# Mutating a nanobody against RfaH

The target is the transcriptional activator RfaH from Vibrio scophthalmi: MDEIYSASSDCKRWFLVRCKSKQEQRASLNFSNQMITSYYPTIGVLKTSRGKTTLKQEALFPGYLFVHLDISSNYASKVNNTFGVYGFVNFAGKPQMVIA

The starting nanobody, numbered sequentially along its chain: QVQLQESGGGLVQAGGSLRLSCAASAANFDRLPVGWYRQAPGKERAAAAAAYLDGFTYAADSVKGRFTISRDNAKNTVYLQMNSLKPEDTAVYYCAALDVSRIGLIYWGQGTQVTVSS

Predicted starting complex, target first:
Amino acid sequence: MDEIYSASSDCKRWFLVRCKSKQEQRASLNFSNQMITSYYPTIGVLKTSRGKTTLKQEALFPGYLFVHLDISSNYASKVNNTFGVYGFVNFAGKPQMVIA
Amino acid sequence: QVQLQESGGGLVQAGGSLRLSCAASAANFDRLPVGWYRQAPGKERAAAAAAYLDGFTYAADSVKGRFTISRDNAKNTVYLQMNSLKPEDTAVYYCAALDVSRIGLIYWGQGTQVTVSS
């Protein structure tokens, strides 16, 4: 720690990302296609349509995803350029890091 | 740990208004996304509105223009202002918080009943 006062890490951490509401599954797929692991919490909702009831998973917090990446790498720019993604959720001017 | 306490529910006539409160006991409330969810009789719980860390809010299409979510970080409280209430808004309303410090950890309140009579 003391010999390197870098805010970056040589390992992956989880960060909070905001996307367009109702596009969480698409954003997650787009991240996966870029080799970026993502996660968003869901709630089961029973939907009845034309007499059929199915259990669908909907985002618990629409528009929020967690991404697992090394923020010091080129992956940060990949997040900002992902379709439907607004970018990192920042706190005090820095991406909100999550402890897994 | 986060504990959530809903209040402000009750009986109201259609067209009326109610304001729900979600008081949180949390050390880092300013980093705590909070949403309002509702469960109508015989239905599953569904999102109504959410207040995010960066000031953005979400509202479900069924309540847009009628429900407004806001937060007061000084009081550790999230509010749901419900206007132009309809009988289909009758439900138990729950608040939930996402612990952004721990992946997948969700805290739920106990719920408050809202009943809208015609």

All structures and binding effects described here are predicted by computation, not measured.

## Step 1: Y58R + I106S

Binder Tyr58 in CDR2 packs against target Ser21 and Pro62, and Ile106 in CDR3 against target Pro41 and Leu60. Predicted binding is essentially unchanged, so the starting design remains the parent. Arg58 hydrogen-bonds to target Ser21, while Ser106 only grazes target Leu60. New contacts, including binder Ala50 with target Phe61, may offset the lost packing.

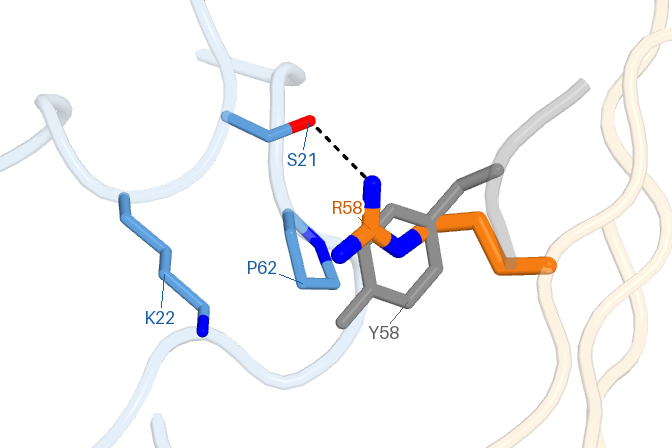
Y58R near target Ser21, Lys22 and Pro62, with the old side chain gray, the new one orange and target residues blue. In every panel, a dashed line is a polar contact in that particular model; the description keeps to bonds found in a majority of the models.

## Step 2: G35L + G104F + I106M

Binder Gly35 (CDR1) and Gly104 (CDR3) lightly touch target Phe61 and Tyr39, respectively, and Ile106 rests on target Pro41 and Leu60. The variant is a poorer predicted binder and is dropped. No reliable pose emerges; replacing two glycines with bulky residues may crowd the site.

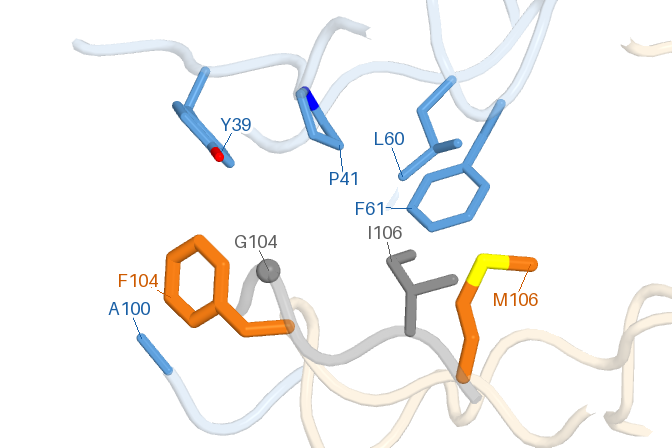
I106M and G104F with target Tyr39, Pro41, Leu60 and Phe61.

## Step 3: R31Y + Y52V + L98Y

Binder Arg31 (CDR1) lies against target Phe91, and Leu98 (CDR3) against target Phe61 and Phe66. Tyr52 (CDR2) contacts target Phe61, Pro62 and Tyr64, hydrogen-bonding to the Pro62 backbone. The modelled interface deteriorates, and the parent stays. Tyr31 keeps its partner and Tyr98 adds target Pro41, but Val52 loses the hydrogen bond and target Phe61, a plausible cause.

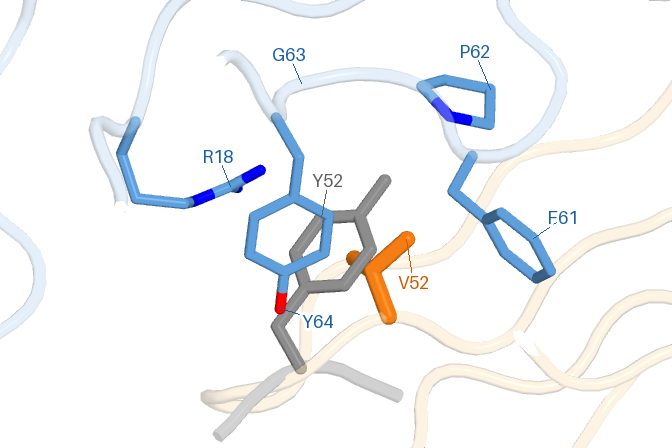
Y52V beside target Phe61, Pro62 and Tyr64.

## Step 4: R31Y + R102P

Binder Arg31 packs on target Phe91, while Arg102 (CDR3) brushes target Val98 and Ile99. Predicted binding holds level, and neither mutation is kept. Tyr31 shifts to target Gln96, and Pro102 skims target Val98. Binder Ser101 loses its backbone hydrogen bond, perhaps balanced by new packing from binder Leu98 and Val100.

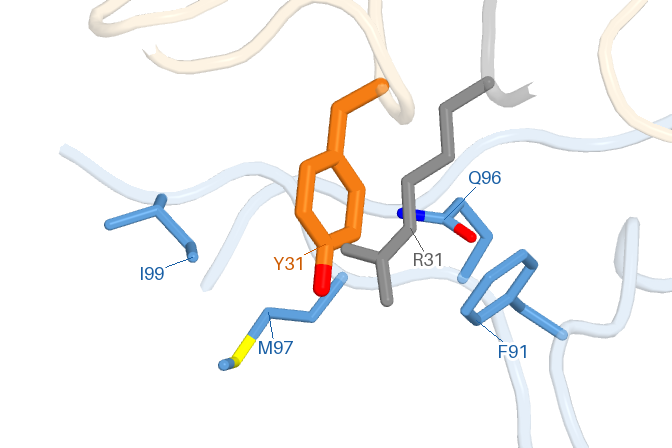
R31Y among target Phe91, Gln96 and Met97.

## Step 5: S101V

Binder Ser101 in CDR3 makes a backbone-to-backbone hydrogen bond with target Ile99. The modelled interface is no better or worse, so serine stays. Val101 makes the same bond, as expected for a main-chain interaction.

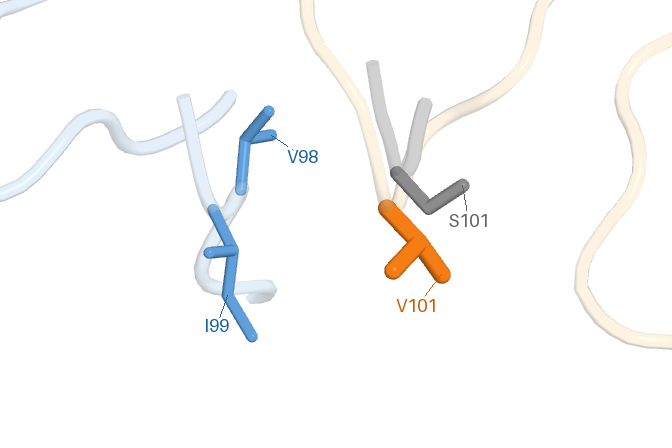
S101V next to target Val98 and Ile99.

## Step 6: D54W + Y58M + G104E

Binder Asp54 (CDR2) forms a salt bridge with target Arg18. Tyr58 packs on target Ser21 and Pro62, and Gly104 grazes target Tyr39. Predicted binding is much weaker, and the variant is discarded. Without a dependable pose the cause is uncertain, though tryptophan cannot replace the acid's charge pairing.

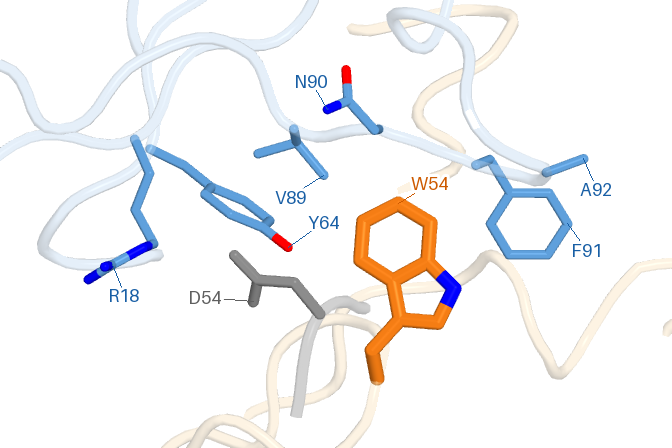
D54W near target Arg18, Tyr64 and Phe91, with the variant laid onto the earlier design's pose.

## Step 7: L53P

Binder Leu53 in CDR2 hydrogen-bonds through its backbone to target Tyr64. With proline, predicted binding is stronger, and this variant becomes the parent. The hydrogen bond disappears, but Pro53 packs against target Phe91 and binder Val100 reaches target Leu16. The ring probably supplies useful nonpolar contact and may stiffen the loop.

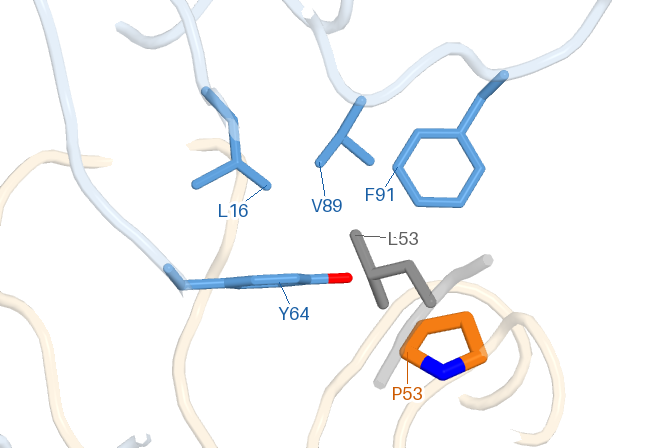
L53P with target Leu16, Tyr64 and Phe91.

## Step 8: Y52S + L98R + S101N

Binder Tyr52 contacts target Phe61, Tyr64 and the Pro62 backbone. Leu98 sits on target Phe61 and Phe66, and Ser101 bonds to the target Ile99 backbone. This is a far poorer predicted binder and is set aside. No pose is trustworthy, but removing a ring and introducing a charge both seem ill-suited to this aromatic patch.

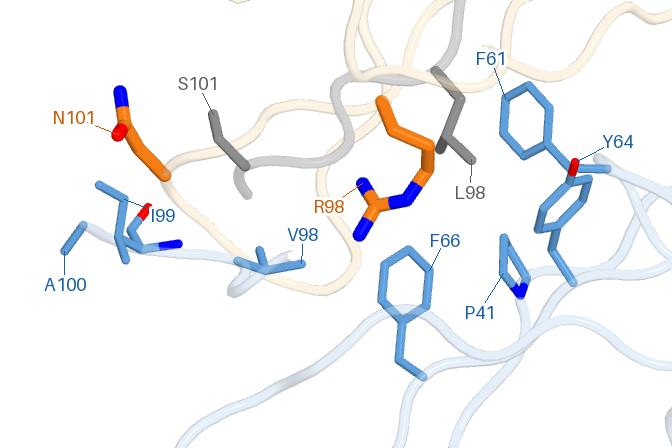
L98R and S101N with target Phe61, Phe66 and Ile99.

## Step 9: P33F + L98R

Binder Pro33 (CDR1) packs on target Phe61 and Tyr64, and Leu98 on target Phe61 and Phe66. The modelled interface deteriorates sharply, so the parent stands. Phe33 retains both partners, while Arg98 loses target Phe66. A charge among these rings may be costly, as may the extra bulk at position 33.

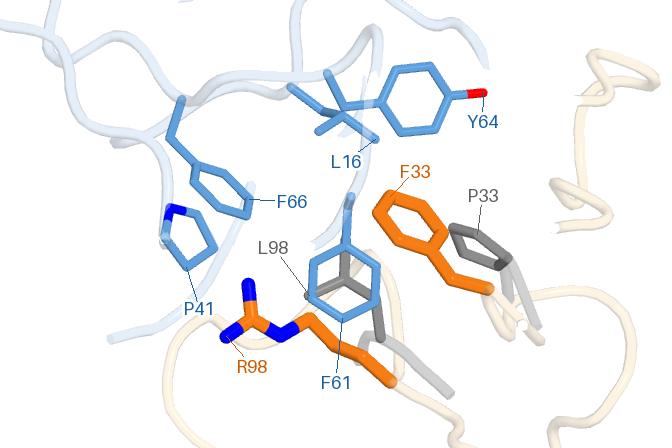
L98R and P33F beside target Phe61, Tyr64 and Phe66.

## Step 10: D54E + R102L

Binder Asp54 pairs with target Arg18, and Arg102 makes glancing contact with target Val98 and Ile99. The modelled interface improves, and both mutations enter the parent. Glu54 trades the salt bridge for a hydrogen bond and packing with target Tyr64, which binder Phe56 now also contacts. Leu102 packs on target Ile99. Either mutation could explain the gain.

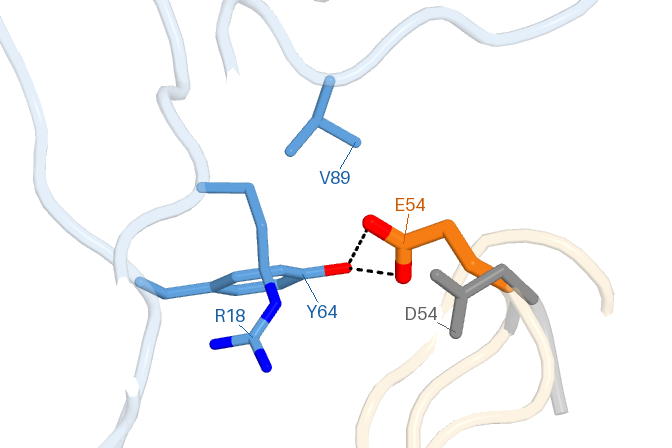
D54E near target Arg18, Tyr64 and Val89.

## Step 11: E54D

Binder Glu54, which packs against and hydrogen-bonds to target Tyr64, reverts to aspartate. Predicted binding is much weaker, so glutamate stays. Asp54 regains the salt bridge to target Arg18, but both it and binder Phe56 lose target Tyr64. Glutamate's extra methylene probably provides reach that charge alone cannot replace.

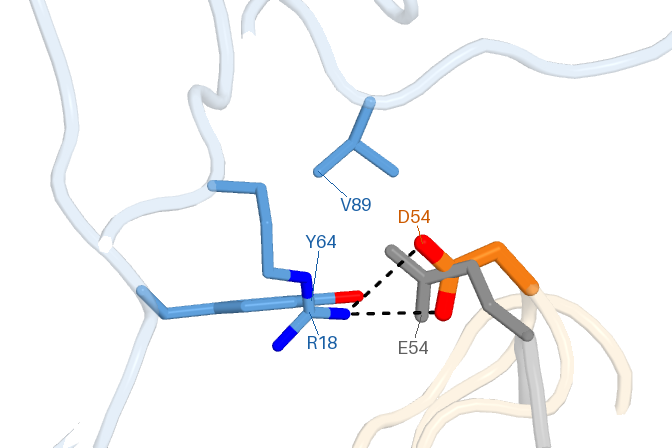
E54D with target Arg18 and Tyr64.

## Step 12: Y52S + F56Y + I106Y

Binder Tyr52 engages target Phe61, Pro62 and Tyr64, and Phe56 (CDR2) lies on target Arg18 and Tyr64. Ile106 touches target Pro41, Leu60 and Phe61. The result is a much poorer predicted binder and is not kept. Tyr106 retains its partners, Tyr56 swaps target Tyr64 for Tyr86, and Ser52 holds only target Tyr64. Binder residues 33, 53 and 54 also lose packing, suggesting that the central aromatic contacts loosen.

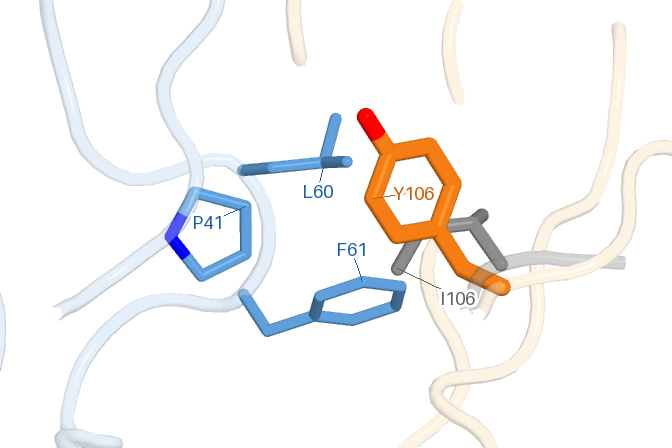
I106Y against target Pro41, Leu60 and Phe61.

## Step 13: P33R + Y52W

Binder Pro33 and Tyr52 both pack on target Phe61 and Tyr64, with Tyr52 also bonding to the target Pro62 backbone. The modelled interface deteriorates severely, and both mutations are dropped. No convincing pose forms; two larger side chains may overfill this shared space.

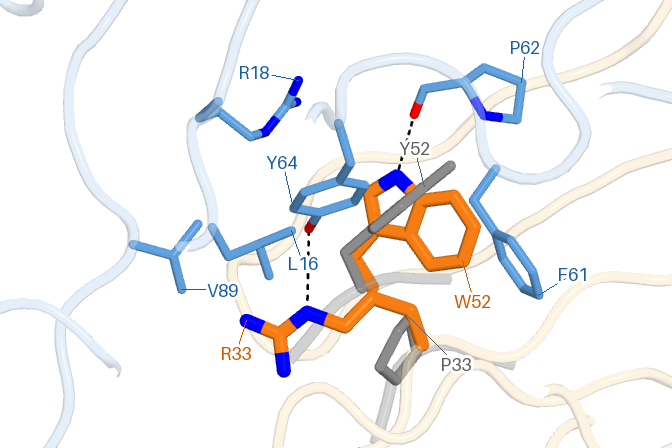
Y52W and P33R around target Phe61, Pro62 and Tyr64.

## Step 14: L102R

Binder Leu102, which packs on target Ile99, returns to arginine. Predicted binding scarcely changes, and the parent keeps leucine. Arg102 only brushes target Val98 and Ile99, so this packing seems dispensable. Together with step 11, this points to Glu54 as the source of the gain in step 10.

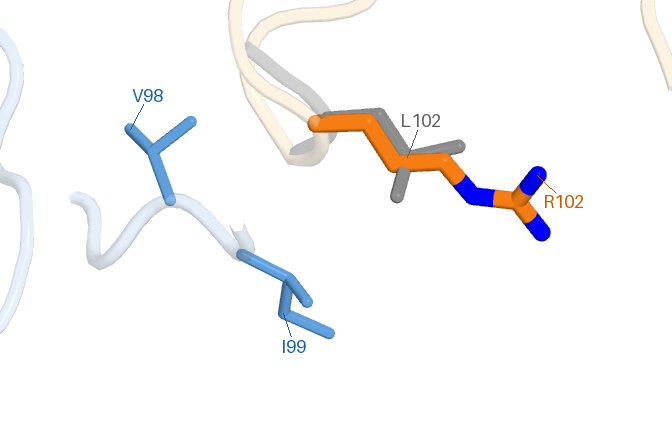
L102R beside target Val98 and Ile99.

## Step 15: V100P

Binder Val100 in CDR3 packs against target Leu16, Tyr64 and Gln96, and its backbone hydrogen-bonds to that glutamine. Proline makes a far poorer predicted binder, so valine remains. Pro100 has only faint contacts, and binder Pro53 and Phe56 lose packing too. Proline lacks an amide hydrogen and restricts the backbone, which may unseat the loop.

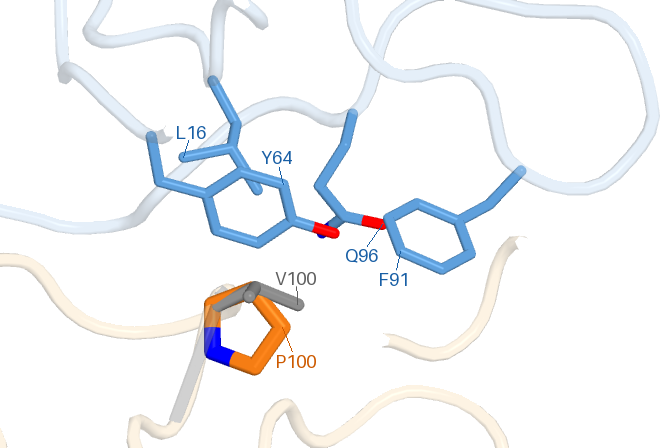
V100P among target Leu16, Tyr64, Phe91 and Gln96.

## Step 16: D30Y

Binder Asp30 in CDR1 just grazes target Phe91. Predicted binding is weaker with tyrosine, which is discarded. Tyr30 makes no lasting target contact, and the contacts do not explain the decline.

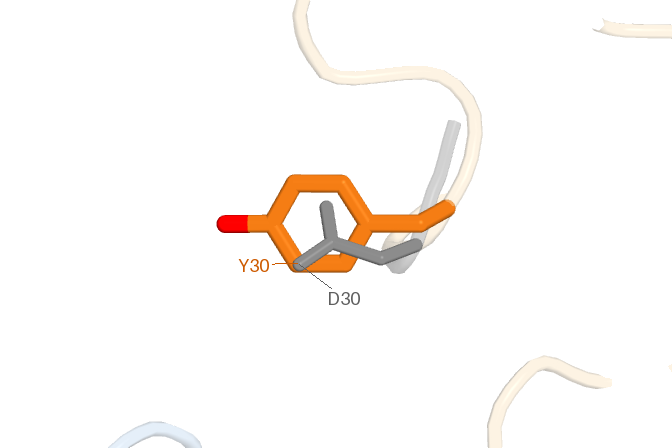
D30Y, with no target residue close enough to be drawn.

## Step 17: P33A + L102R + I103L

Binder Pro33 packs on target Phe61 and Tyr64, and Leu102 on target Ile99. Ile103 (CDR3) nestles among target Trp14, Tyr39, Phe66 and Ala100 and bonds to the target Ile99 backbone. The variant is a better predicted binder and becomes the parent.

Ala33 keeps only target Phe61, Arg102 makes light contact, and Leu103 adds target Val98 to the old partners. Binder Glu54 now reaches target Arg18 as well as Tyr64, although Val100 loses its hydrogen bond. Since L102R alone is neutral, the gain probably comes from a better fit at position 33, 103 or both.

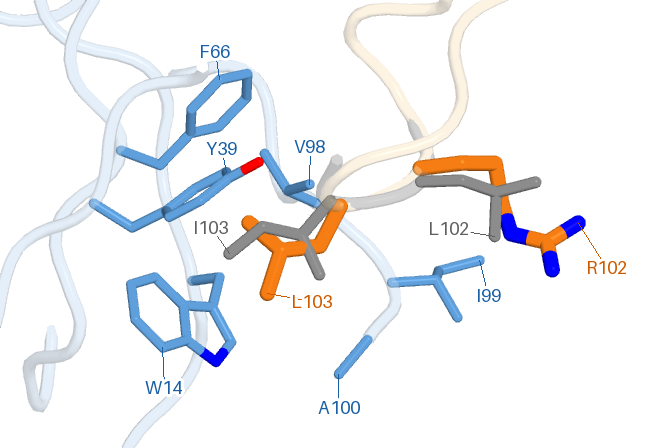
I103L and L102R with target Trp14, Tyr39, Phe66 and Val98.

## Step 18: F56W

Binder Phe56 rests against target Arg18. The modelled interface is about the same with tryptophan, so phenylalanine stays. Trp56 packs on the same arginine, and its larger ring finds no additional partner.

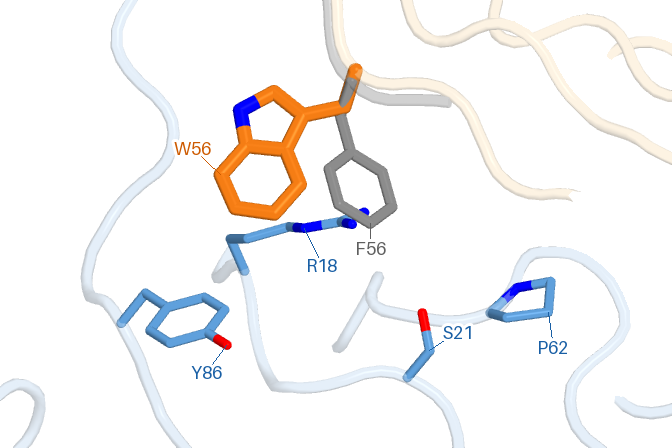
F56W near target Arg18, Ser21 and Tyr86.

## The final design

The best design is the parent from step 17, carrying P33A + L53P + D54E + I103L relative to the start. Its predicted binding is much stronger, and its interface is modelled with confidence.

Its sequence is: QVQLQESGGGLVQAGGSLRLSCAASAANFDRLAVGWYRQAPGKERAAAAAAYPEGFTYAADSVKGRFTISRDNAKNTVYLQMNSLKPEDTAVYYCAALDVSRLGLIYWGQGTQVTVSS

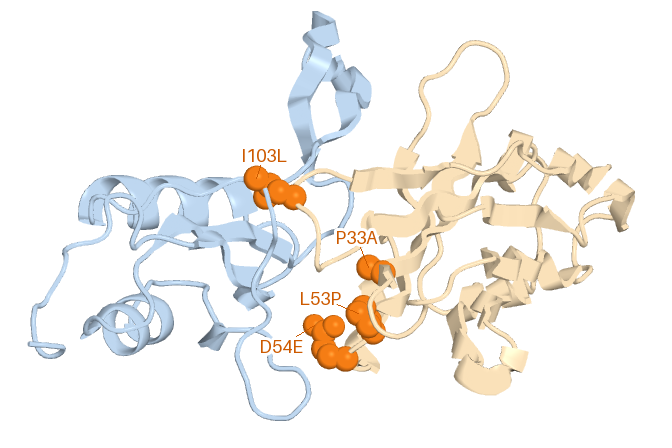
The whole final complex, with the target pale blue, the binder pale orange and side chains that differ from the start as orange spheres.

## What this target wants from a binder

The predictions favor close, largely nonpolar packing around target Phe61, Tyr64 and Phe66. On the binder, that means a small residue at 33, tyrosine at 52, and aliphatic side chains at 98, 100 and 103, the last fitting beside target Trp14 and Tyr39. The clearest individual preferences are Pro53 against target Phe91 and Glu54, long enough to engage target Tyr64 and Arg18.

Around this center, the final model retains backbone bonds from binder residues 101 and 103 to target Ile99. Binder framework residues Tyr37 and Trp108 cover target Leu60, and Asp61 pairs with target Lys22, though these positions go untested. Binder positions 101 and 102 tolerate some variation, and either phenylalanine or tryptophan serves at 56.

The predictions disfavor proline at binder position 100, aspartate at 54 and tyrosine at 30. Replacing Tyr52, placing arginine at 98, and adding bulk at 33, 35 or 104 also look risky, although those mutations appear only in combinations.